# Shaping an antibody interface on SsgA

The starting design is an antibody Fv that sits against a largely helical surface of SsgA, a sporulation and cell division protein from Streptomyces.

Target: MYIALEQPTGAHLLTDHNELAVPVTLRHTSDDPSAVHLVFPAWISLDEEEVTWTVARSLLAEGLAGSATLDAIRIHPHGPTHTVVELHTPQGIAAVRFTTADLHRFLVRSYEVTERSGEPMEPALDLGVA

Starting design: VH: QVQLQQSRAELARPGASVKMSCKASGYNFTTYDIQWVKQRPGQALEWIGYITPRTGKTKNNQKFKDKATLTADKSSSTAYMQLSSLTSDDSAVYYCARAILIFDYWGQGTTLTVSS VL: DIVLTQSPAILSVTPGDSVSLSCRASQSISNVLHWYQQRSHESPRLLITYADELASGIPSRFSGNGSGTDFTLNINSVETEDFGMYFCQQDLNYPYTFGGGTKLEIK

Predicted structure:
């Protein structure tokens, strides 16, 4: 059964000297249970297109608990109530700060989607053994 | 029907170790973490730690780092907690609970009595 | 560690009374505060998540509110099955911690 979850979330894009408030949509679909999508509004990009970053759901869960890194993405707590997602590109690091409670609730909802859909959970290990 | 069935009450001597179990049924065991909680009479619940059966990864409260060892067996849908170097302070009811962040289903508890 | 302080420790009421139970956090936990009920000789049962959302199957006489450091569980028109212990819990920060509990007992 296909289920889509979207959560509009206020976040802050952190730069060297400034913070930019950005509405980020957190997206999860039951047919891709291993992924969470961070959808940035078109007005933030030069080509005026929505920008989507795909994050492993398990990486987001680990990053709330402490620092976690996979590939070009690092997630870590930032004070007692905030979490930073770092998106590492050849041009530099884009750091996005979320309220941890928003991410916490989104994760809980995403796992409920997986259970309701009957889809299997994401693979246990990154070794490709299943 | 989600169920967490815990092993029977244990009686142990100081200095011994015990291993108690939490058998899950009614859901996909690898979807949720298994949390462990200690309850002594008249005291607050204490979070011991959790195991992610999918990966075998554990996270322990630092207070229980050297006391509790968490494991899981995916083939039997069973999580285990081993308590070592037992003292009378370890006498308590121990619960397992299913969670992704929220502890939504709890086992019935295993009572451990450590007698001198 | 985040300390959750519950008050009162004991609350004696007659069925039909309405009550409020308090939980205070030693630092902000946003709304990541959950409530559990534990009847005598039973395991805990999830009542409320995120300060104010009723868990599945929980009667509407239960409600919660709060954010930051101060949280309240309300029980409107207490019924005989409601007597027991009530715990708040946070899982925003490690280690996860529980409050000391409020015992709701018959007057």
């Amino acid at each position: 059964m296909y289920i889509a979850l979207e959560q509009p979330t206020g976040a802050h894009l952190l730069t060297d000297h400034n913070e930019l408030a950005v509405p980020v949509t957190l997206r999860h679909t039951s047919d891709d249970p291993s992924a969470v999508h961070l959808v940035f509004p078109a007005w933030i990009s030069l080509d005026e297109e929505e920008v989507t970053w795909t994050v492993a759901r398990s990486l987001l869960a680990e990053g709330l608990a402490g620092s976690a890194t996979l590939d070009a993405i690092r997630i870590h707590p930032h004070g007692p109530t905030h979490t930073v997602v770092e998106l590492h590109t050849p041009q530099g690091i884009a750091a996005v700060r979320f309220t941890t409670a928003d991410l916490h609730r989104f994760l809980v909802r995403s796992y409920e989607v997986t259970e309701r859909s009957g889809e299997p959970m994401e693979p246990a290990l990154d070794l490709g053994v299943a | 029907q989600v169920q967490l069935q815990q092993s029977r009450a244990e009686l142990a001597r100081p200095g011994a170790s015990v291993k108690m179990s939490c058998k899950a049924s009614g859901y996909n065991f690898t979807t949720y973490d298994i949390q462990w909680v200690k309850q002594r009479p008249g005291q607050a619940l204490e979070w011991i730690g959790y195991i992610t059966p999918r990966t075998g990864k554990t996270k322990n409260n630092q207070k229980f780092k050297d006391k509790a060892t968490l494991t899981a067996d995916k083939s039997s849908s069973t999580a285990y907690m081993q308590l070592s170097s037992l003292t009378s302070d370890d006498s308590a009811v121990y619960y397992c609970a299913r969670a992704i962040l929220i502890f939504d289903y709890w086992g019935q508890g295993t009572t451990l009595t450590v007698s001198s | 560690d985040i300390v959750l302080t519950q008050s009162p420790a004991i609350l004696s009421v007659t069925p039909g009374d309405s009550v409020s139970l308090s939980c205070r956090a030693s630092q902000s936990i946003s709304n990541v505060l959950h409530w559990y009920q534990q009847r005598s000789h039973e395991s805990p049962r999830l009542l409320i998540t995120y300060a104010d959302e009723l868990a599945s199957g929980i009667p509407s006489r239960f409600s919660g509110n709060g954010s930051g450091t101060d949280f309240t569980l309300n029980i409107n028109s207490v019924e005989t099955e409601d007597f027991g212990m009530y715990f708040c819990q946070q899982d925003l920060n490690y280690p996860y911690t529980f409050g000391g509990g409020t015992k709701l007992e018959i007057k």

Numbering runs sequentially along each chain. The heavy-chain CDR-H3 loop rests on target His104, Leu107, Val108 and Tyr111, with the light-chain loops alongside. All structures and binding effects here are computed, not measured.

## The heavy-chain loops and CDR-L3

Problem 1. Does heavy-chain R98A damage the interface?

Solution. Yes, predicted binding suffers greatly. Arg98 in CDR-H3 forms a salt bridge with target Glu115, which alanine cannot do, and the variant has no reliable placement.

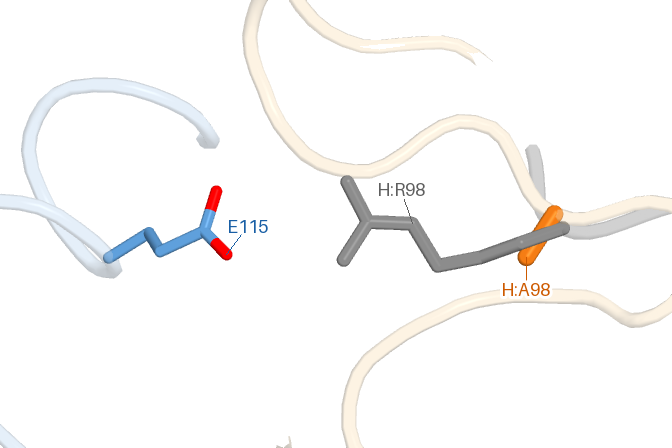
Heavy-chain R98A is overlaid on the earlier pose, with the old side chain gray, the new one orange and target Glu115 blue. In every panel, a dashed line is a polar contact in that particular model; the text counts only contacts that most of the models share.

Problem 2. Assume light-chain N93V is introduced. Is binding predicted to drop?

Solution. Yes, it is predicted to drop. Asn93 in CDR-L3 only grazes target Pro80, and the valine variant's pose is uncertain. So faint a contact does not explain the loss.

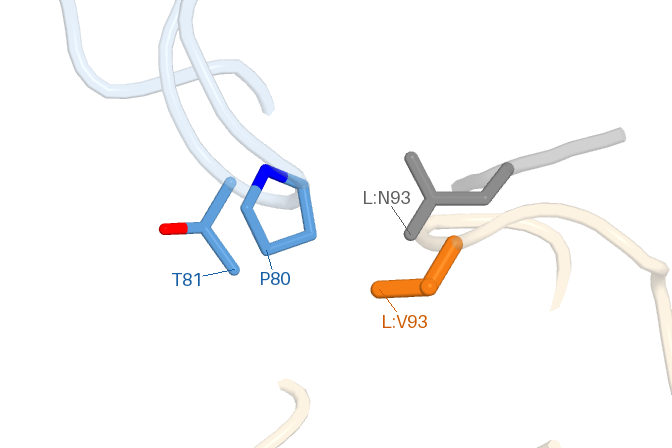
Light-chain N93V appears with target Pro80 and Thr81.

Problem 3. True or false: heavy-chain R54S lowers predicted binding.

Solution. True, it is expected to bind less well. Arg54 in CDR-H2 lies against target Ala124. The serine variant cannot be placed with confidence, leaving the cause unclear.

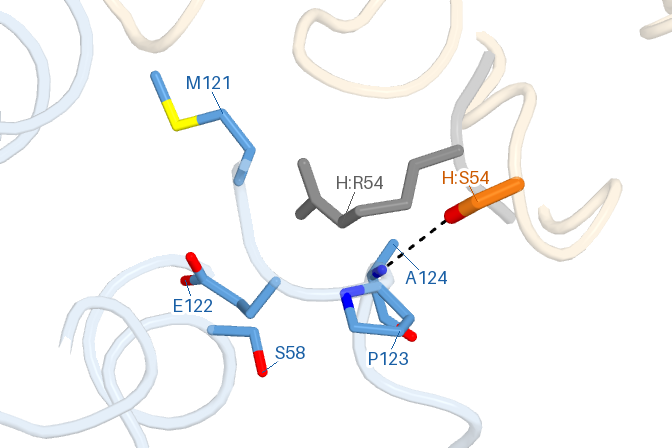
Heavy-chain R54S appears with target Met121 through Ala124.

Problem 4. Summarise the binding consequence of heavy-chain R98D.

Solution. Predicted binding is sharply reduced, and no dependable pose emerges. Aspartate would face target Glu115 with a like charge. As with alanine, losing the positive side chain plausibly matters.

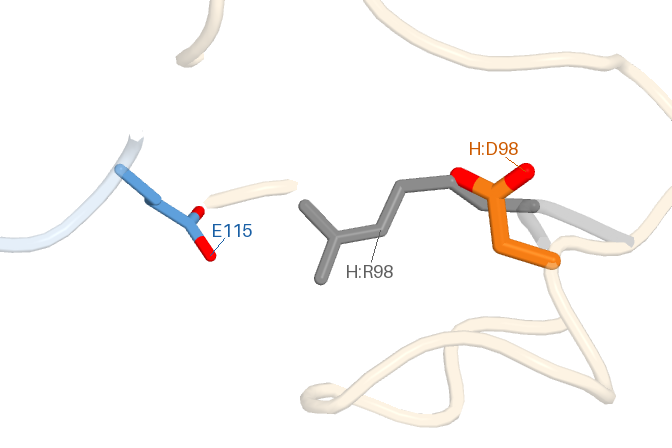
Heavy-chain R98D is overlaid on the earlier pose with target Glu115.

Problem 5. What does light-chain L92H do to binding?

Solution. It greatly weakens predicted binding. Leu92 in CDR-L3 nestles against target Thr81 and Thr100. Histidine's rigid, polar ring may fit poorly there, though its pose is unresolved.

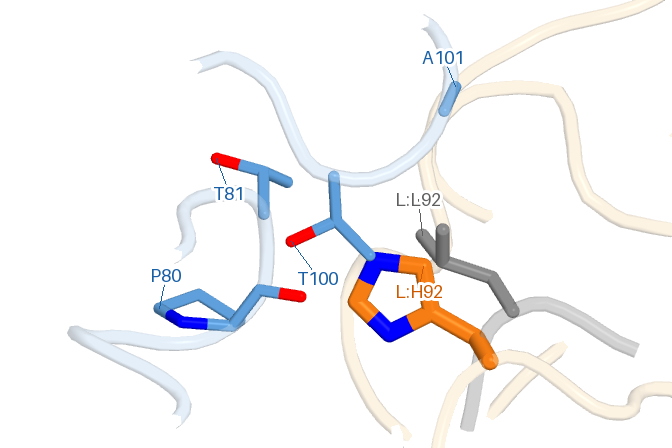
Light-chain L92H appears with target Thr81 and Thr100.

Problem 6. Does heavy-chain K57H harm the interface?

Solution. Yes, modelled binding suffers badly. Lys57 in CDR-H2 makes a salt bridge to target Glu62. Histidine, shorter and mostly neutral, probably cannot replace it, and the variant finds no convincing position.

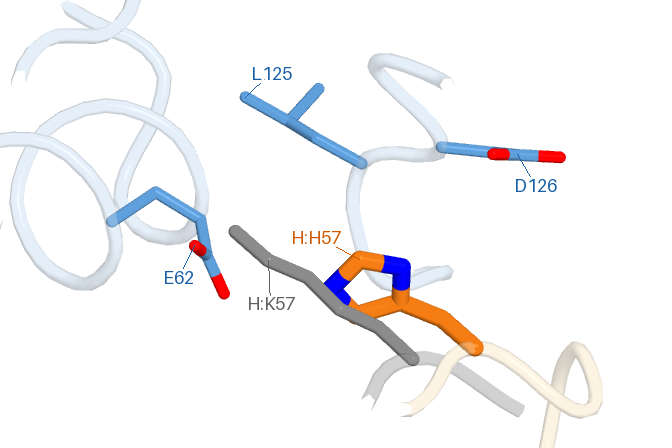
Heavy-chain K57H appears with target Glu62.

## The light chain at target His104 and Arg105

Problem 7. Suppose light-chain D91S is introduced. Is binding predicted to fall?

Solution. No, it is predicted to rise. Asp91 in CDR-L3 touches and hydrogen-bonds to target His104. Serine keeps a hydrogen bond and adds one involving the backbone, perhaps because a small, neutral residue seats the histidine better.

Elsewhere, heavy-chain Asn28 and Thr31 gain hydrogen bonds to target Glu115 while heavy-chain Arg98 loses its salt bridge, so that bridge alone may not explain rounds 1 and 4. Light-chain Ser30 replaces Leu92 against target Thr81. D91S is the first mutation carried forward.

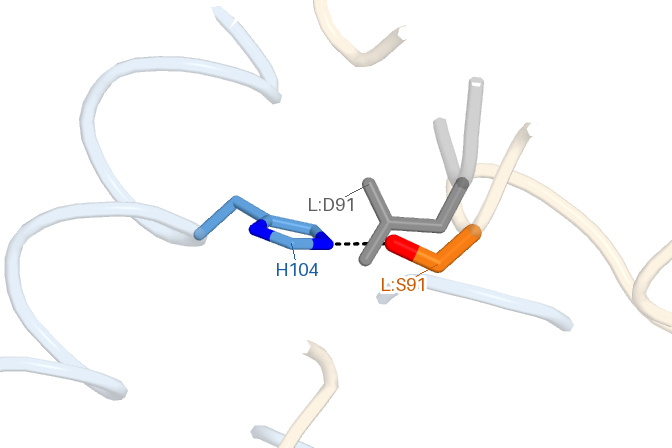
Light-chain D91S appears with target His104.

Problem 8. True or false: with light-chain Y50F, predicted binding falls below that of the best design so far.

Solution. True, it is predicted to fall far below. Tyr50 in CDR-L2 leans on target His104 and Arg105 and hydrogen-bonds to the histidine. Phenylalanine lacks the hydroxyl, a likely cause, although its pose is uncertain.

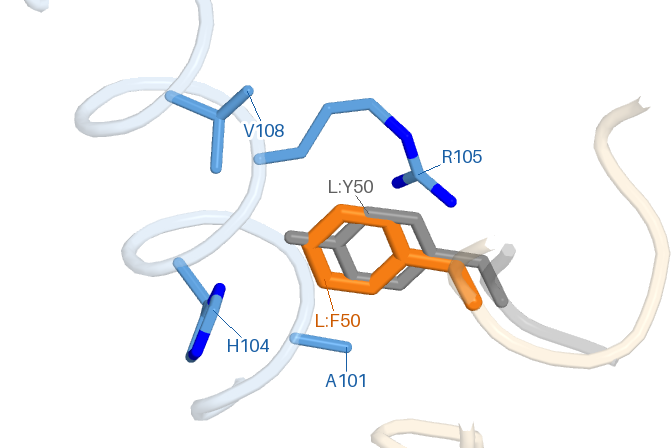
Light-chain Y50F appears with target His104 and Arg105.

Problem 9. Summarise the effect of light-chain N31D.

Solution. Predicted binding is enhanced. Asn31 in CDR-L1 merely brushes target Ala101 and Arg105, whereas aspartate forms a salt bridge with Arg105. Adding complementary charge without bulk probably explains the gain.

Target Glu115 regains its bonds to heavy-chain Tyr32 and Arg98 and loses those to heavy-chain Asn28 and Thr31; that threonine also leaves target Thr114. N31D is kept alongside D91S.

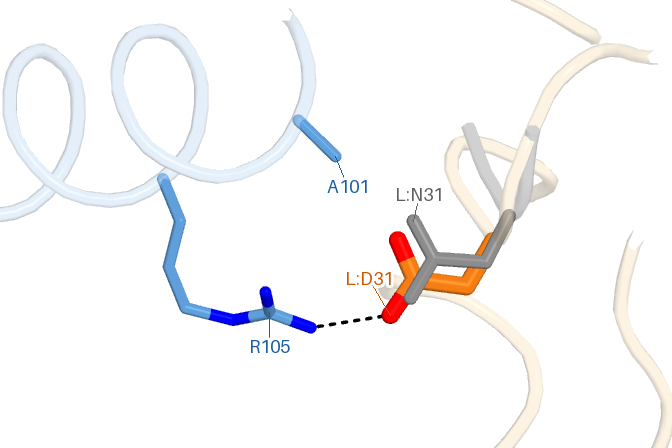
Light-chain N31D appears with target Ala101 and Arg105.

## CDR-H3 and CDR-L3

Problem 10. What does heavy-chain L101Q do to binding?

Solution. It severely weakens predicted binding. Leu101 in CDR-H3 presses against target His104 and Val108. Glutamine yields no trustworthy pose, possibly because burying its amide on this largely nonpolar patch is costly.

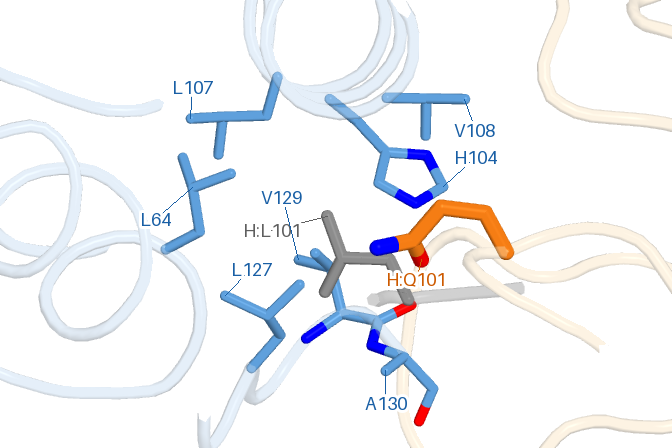
Heavy-chain L101Q appears with target His104, Leu107 and Val108.

Problem 11. Would heavy-chain I100L damage the interface?

Solution. Yes, binding is expected to suffer greatly. Both isoleucine and leucine rest on target Tyr111, so the contacts do not explain it. Isoleucine's branch near the backbone may help shape CDR-H3.

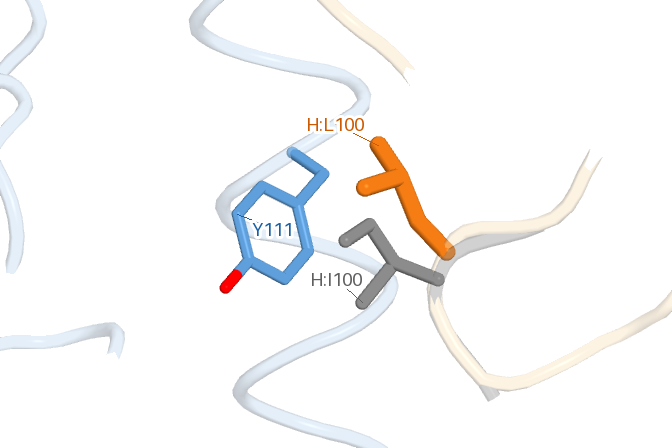
Heavy-chain I100L appears with target Tyr111.

Problem 12. Assume light-chain N93L is made. Is binding predicted to drop?

Solution. No, it is predicted to rise. Asn93 now skims target Leu64, Ala65 and Pro80, while leucine settles against target Ala65 and Pro77. A hydrophobic side chain seems to suit this nonpolar surface. N93L joins D91S and N31D.

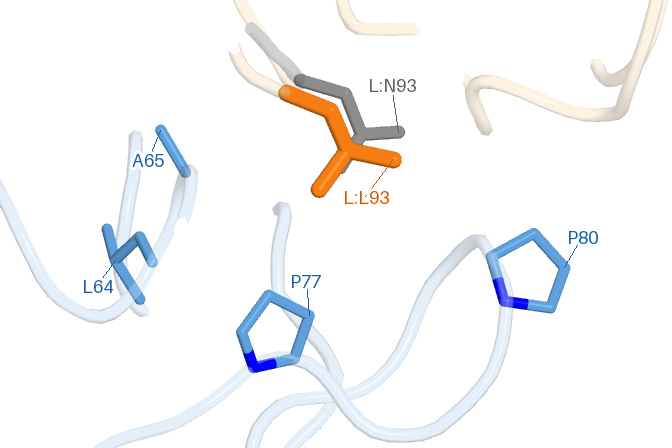
Light-chain N93L appears with target Leu64, Ala65, Pro77 and Pro80.

Problem 13. True or false: heavy-chain L101F is predicted to bind less well than the best design so far.

Solution. False, it is expected to bind about as well. Phenylalanine keeps leucine's contacts with target His104, Leu107 and Val108 and also reaches Ala61. Light-chain Ser91 loses a hydrogen bond to target His104, perhaps offsetting that gain. Leucine stays.

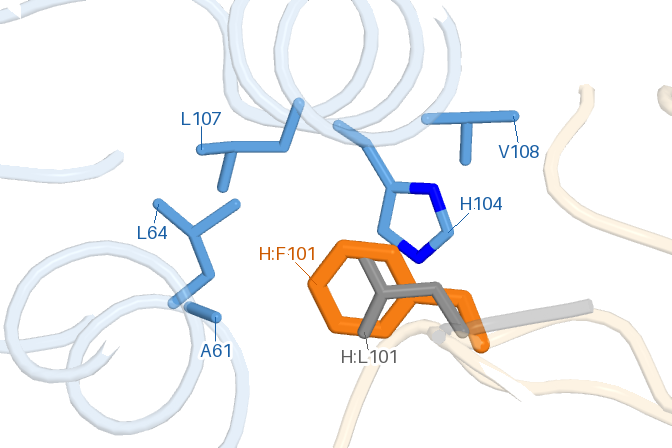
Heavy-chain L101F appears with target Ala61, His104, Leu107 and Val108.

Problem 14. Summarise the consequence of light-chain L93V.

Solution. Predicted binding is reduced. Leucine's packing against target Ala65 and Pro77 gives way to glancing contact with Ala65 and Pro80, and light-chain Tyr94 loses its backbone hydrogen bond to target Ala65. Valine also trails asparagine in round 2, suggesting that reach and shape matter as well as hydrophobicity.

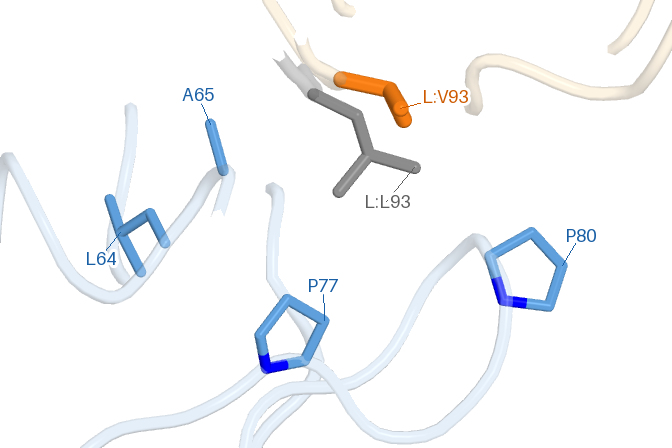
Light-chain L93V appears with target Ala65, Pro77 and Pro80.

## CDR-L2 and CDR-H2

Problem 15. What does light-chain Y50F do now that N31D and N93L are present?

Solution. It again greatly weakens predicted binding. The ring still meets target His104 and Arg105 and adds Val108, but the hydrogen bond to His104 disappears and the pose shifts.

Heavy-chain Thr31 and Ile100 pick up target Tyr111 and Leu107 respectively, and light-chain Glu53 pairs with target Arg109. Meanwhile heavy-chain Arg54 leaves target Met121, heavy-chain Leu101 leaves target Leu107, and light-chain Val32 leaves target His104. The hydroxyl appears to keep the interface aligned.

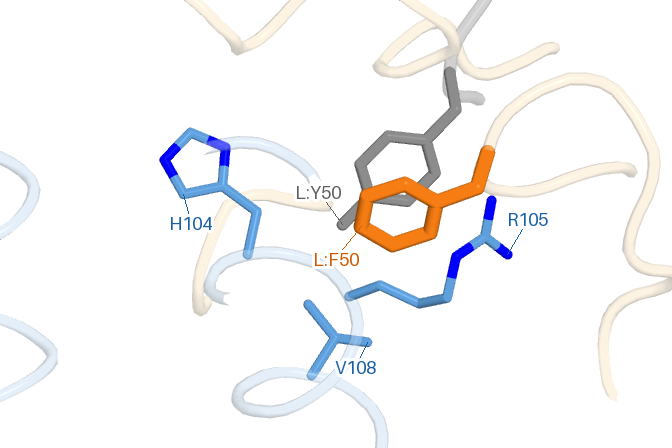
Light-chain Y50F appears with target His104, Arg105 and Val108.

Problem 16. Does heavy-chain R54P damage the interface?

Solution. No, predicted binding roughly holds. Arg54 now rests on target Met121. Proline makes no lasting target contact, but light-chain Tyr94 gains contacts with target Glu62 and Gly66. These, or proline's rigidity, may compensate in a way serine does not in round 3. Arginine stays.

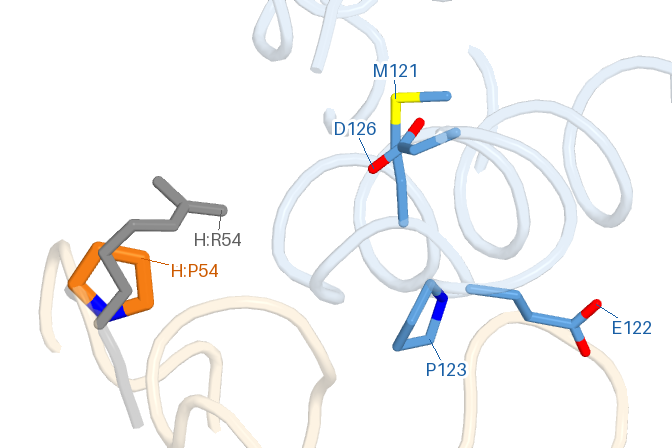
Heavy-chain R54P appears with target Met121, Glu122 and Pro123.

## The whole interface

The best design overall carries light-chain N31D+D91S+N93L. It is predicted to bind far better than the start, with a confidently modelled interface.

Final design: VH: QVQLQQSRAELARPGASVKMSCKASGYNFTTYDIQWVKQRPGQALEWIGYITPRTGKTKNNQKFKDKATLTADKSSSTAYMQLSSLTSDDSAVYYCARAILIFDYWGQGTTLTVSS VL: DIVLTQSPAILSVTPGDSVSLSCRASQSISDVLHWYQQRSHESPRLLITYADELASGIPSRFSGNGSGTDFTLNINSVETEDFGMYFCQQSLLYPYTFGGGTKLEIK

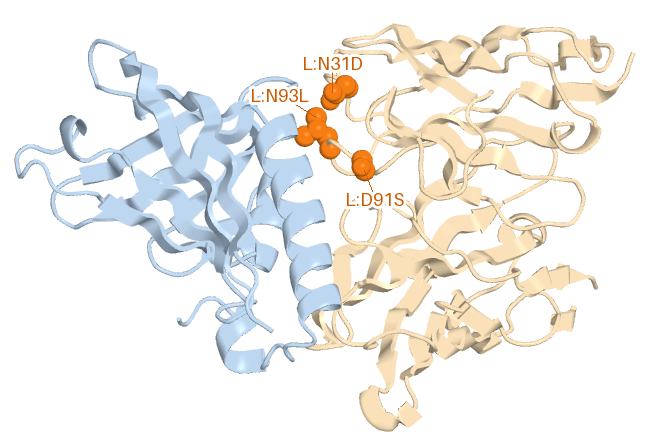
The final complex shows the target in pale blue and the binder in pale orange, with mutated side chains as orange spheres.

The predictions favor a hydrophobic centre, with heavy-chain Ile100, Leu101 and Ile102 covering target His104, Leu107, Val108 and Tyr111. Heavy-chain position 101 tolerates phenylalanine but not glutamine, while position 100 prefers isoleucine even to leucine. Target His104 is best served by hydrogen bonds from light-chain Tyr50 and a small serine at light-chain position 91.

Around this centre they favor complementary charges: light-chain Asp31 and Glu53 for target Arg105, heavy-chain Lys57 for target Glu62, and heavy-chain Arg98 for target Glu115. Light-chain Leu92 suits target Thr100, and light-chain Leu93 reaches target Ala65 and Pro77.

The predictions argue against removing those positive charges or the light-chain Tyr50 hydroxyl, and against histidine at light-chain position 92, valine at light-chain position 93 and serine at heavy-chain position 54.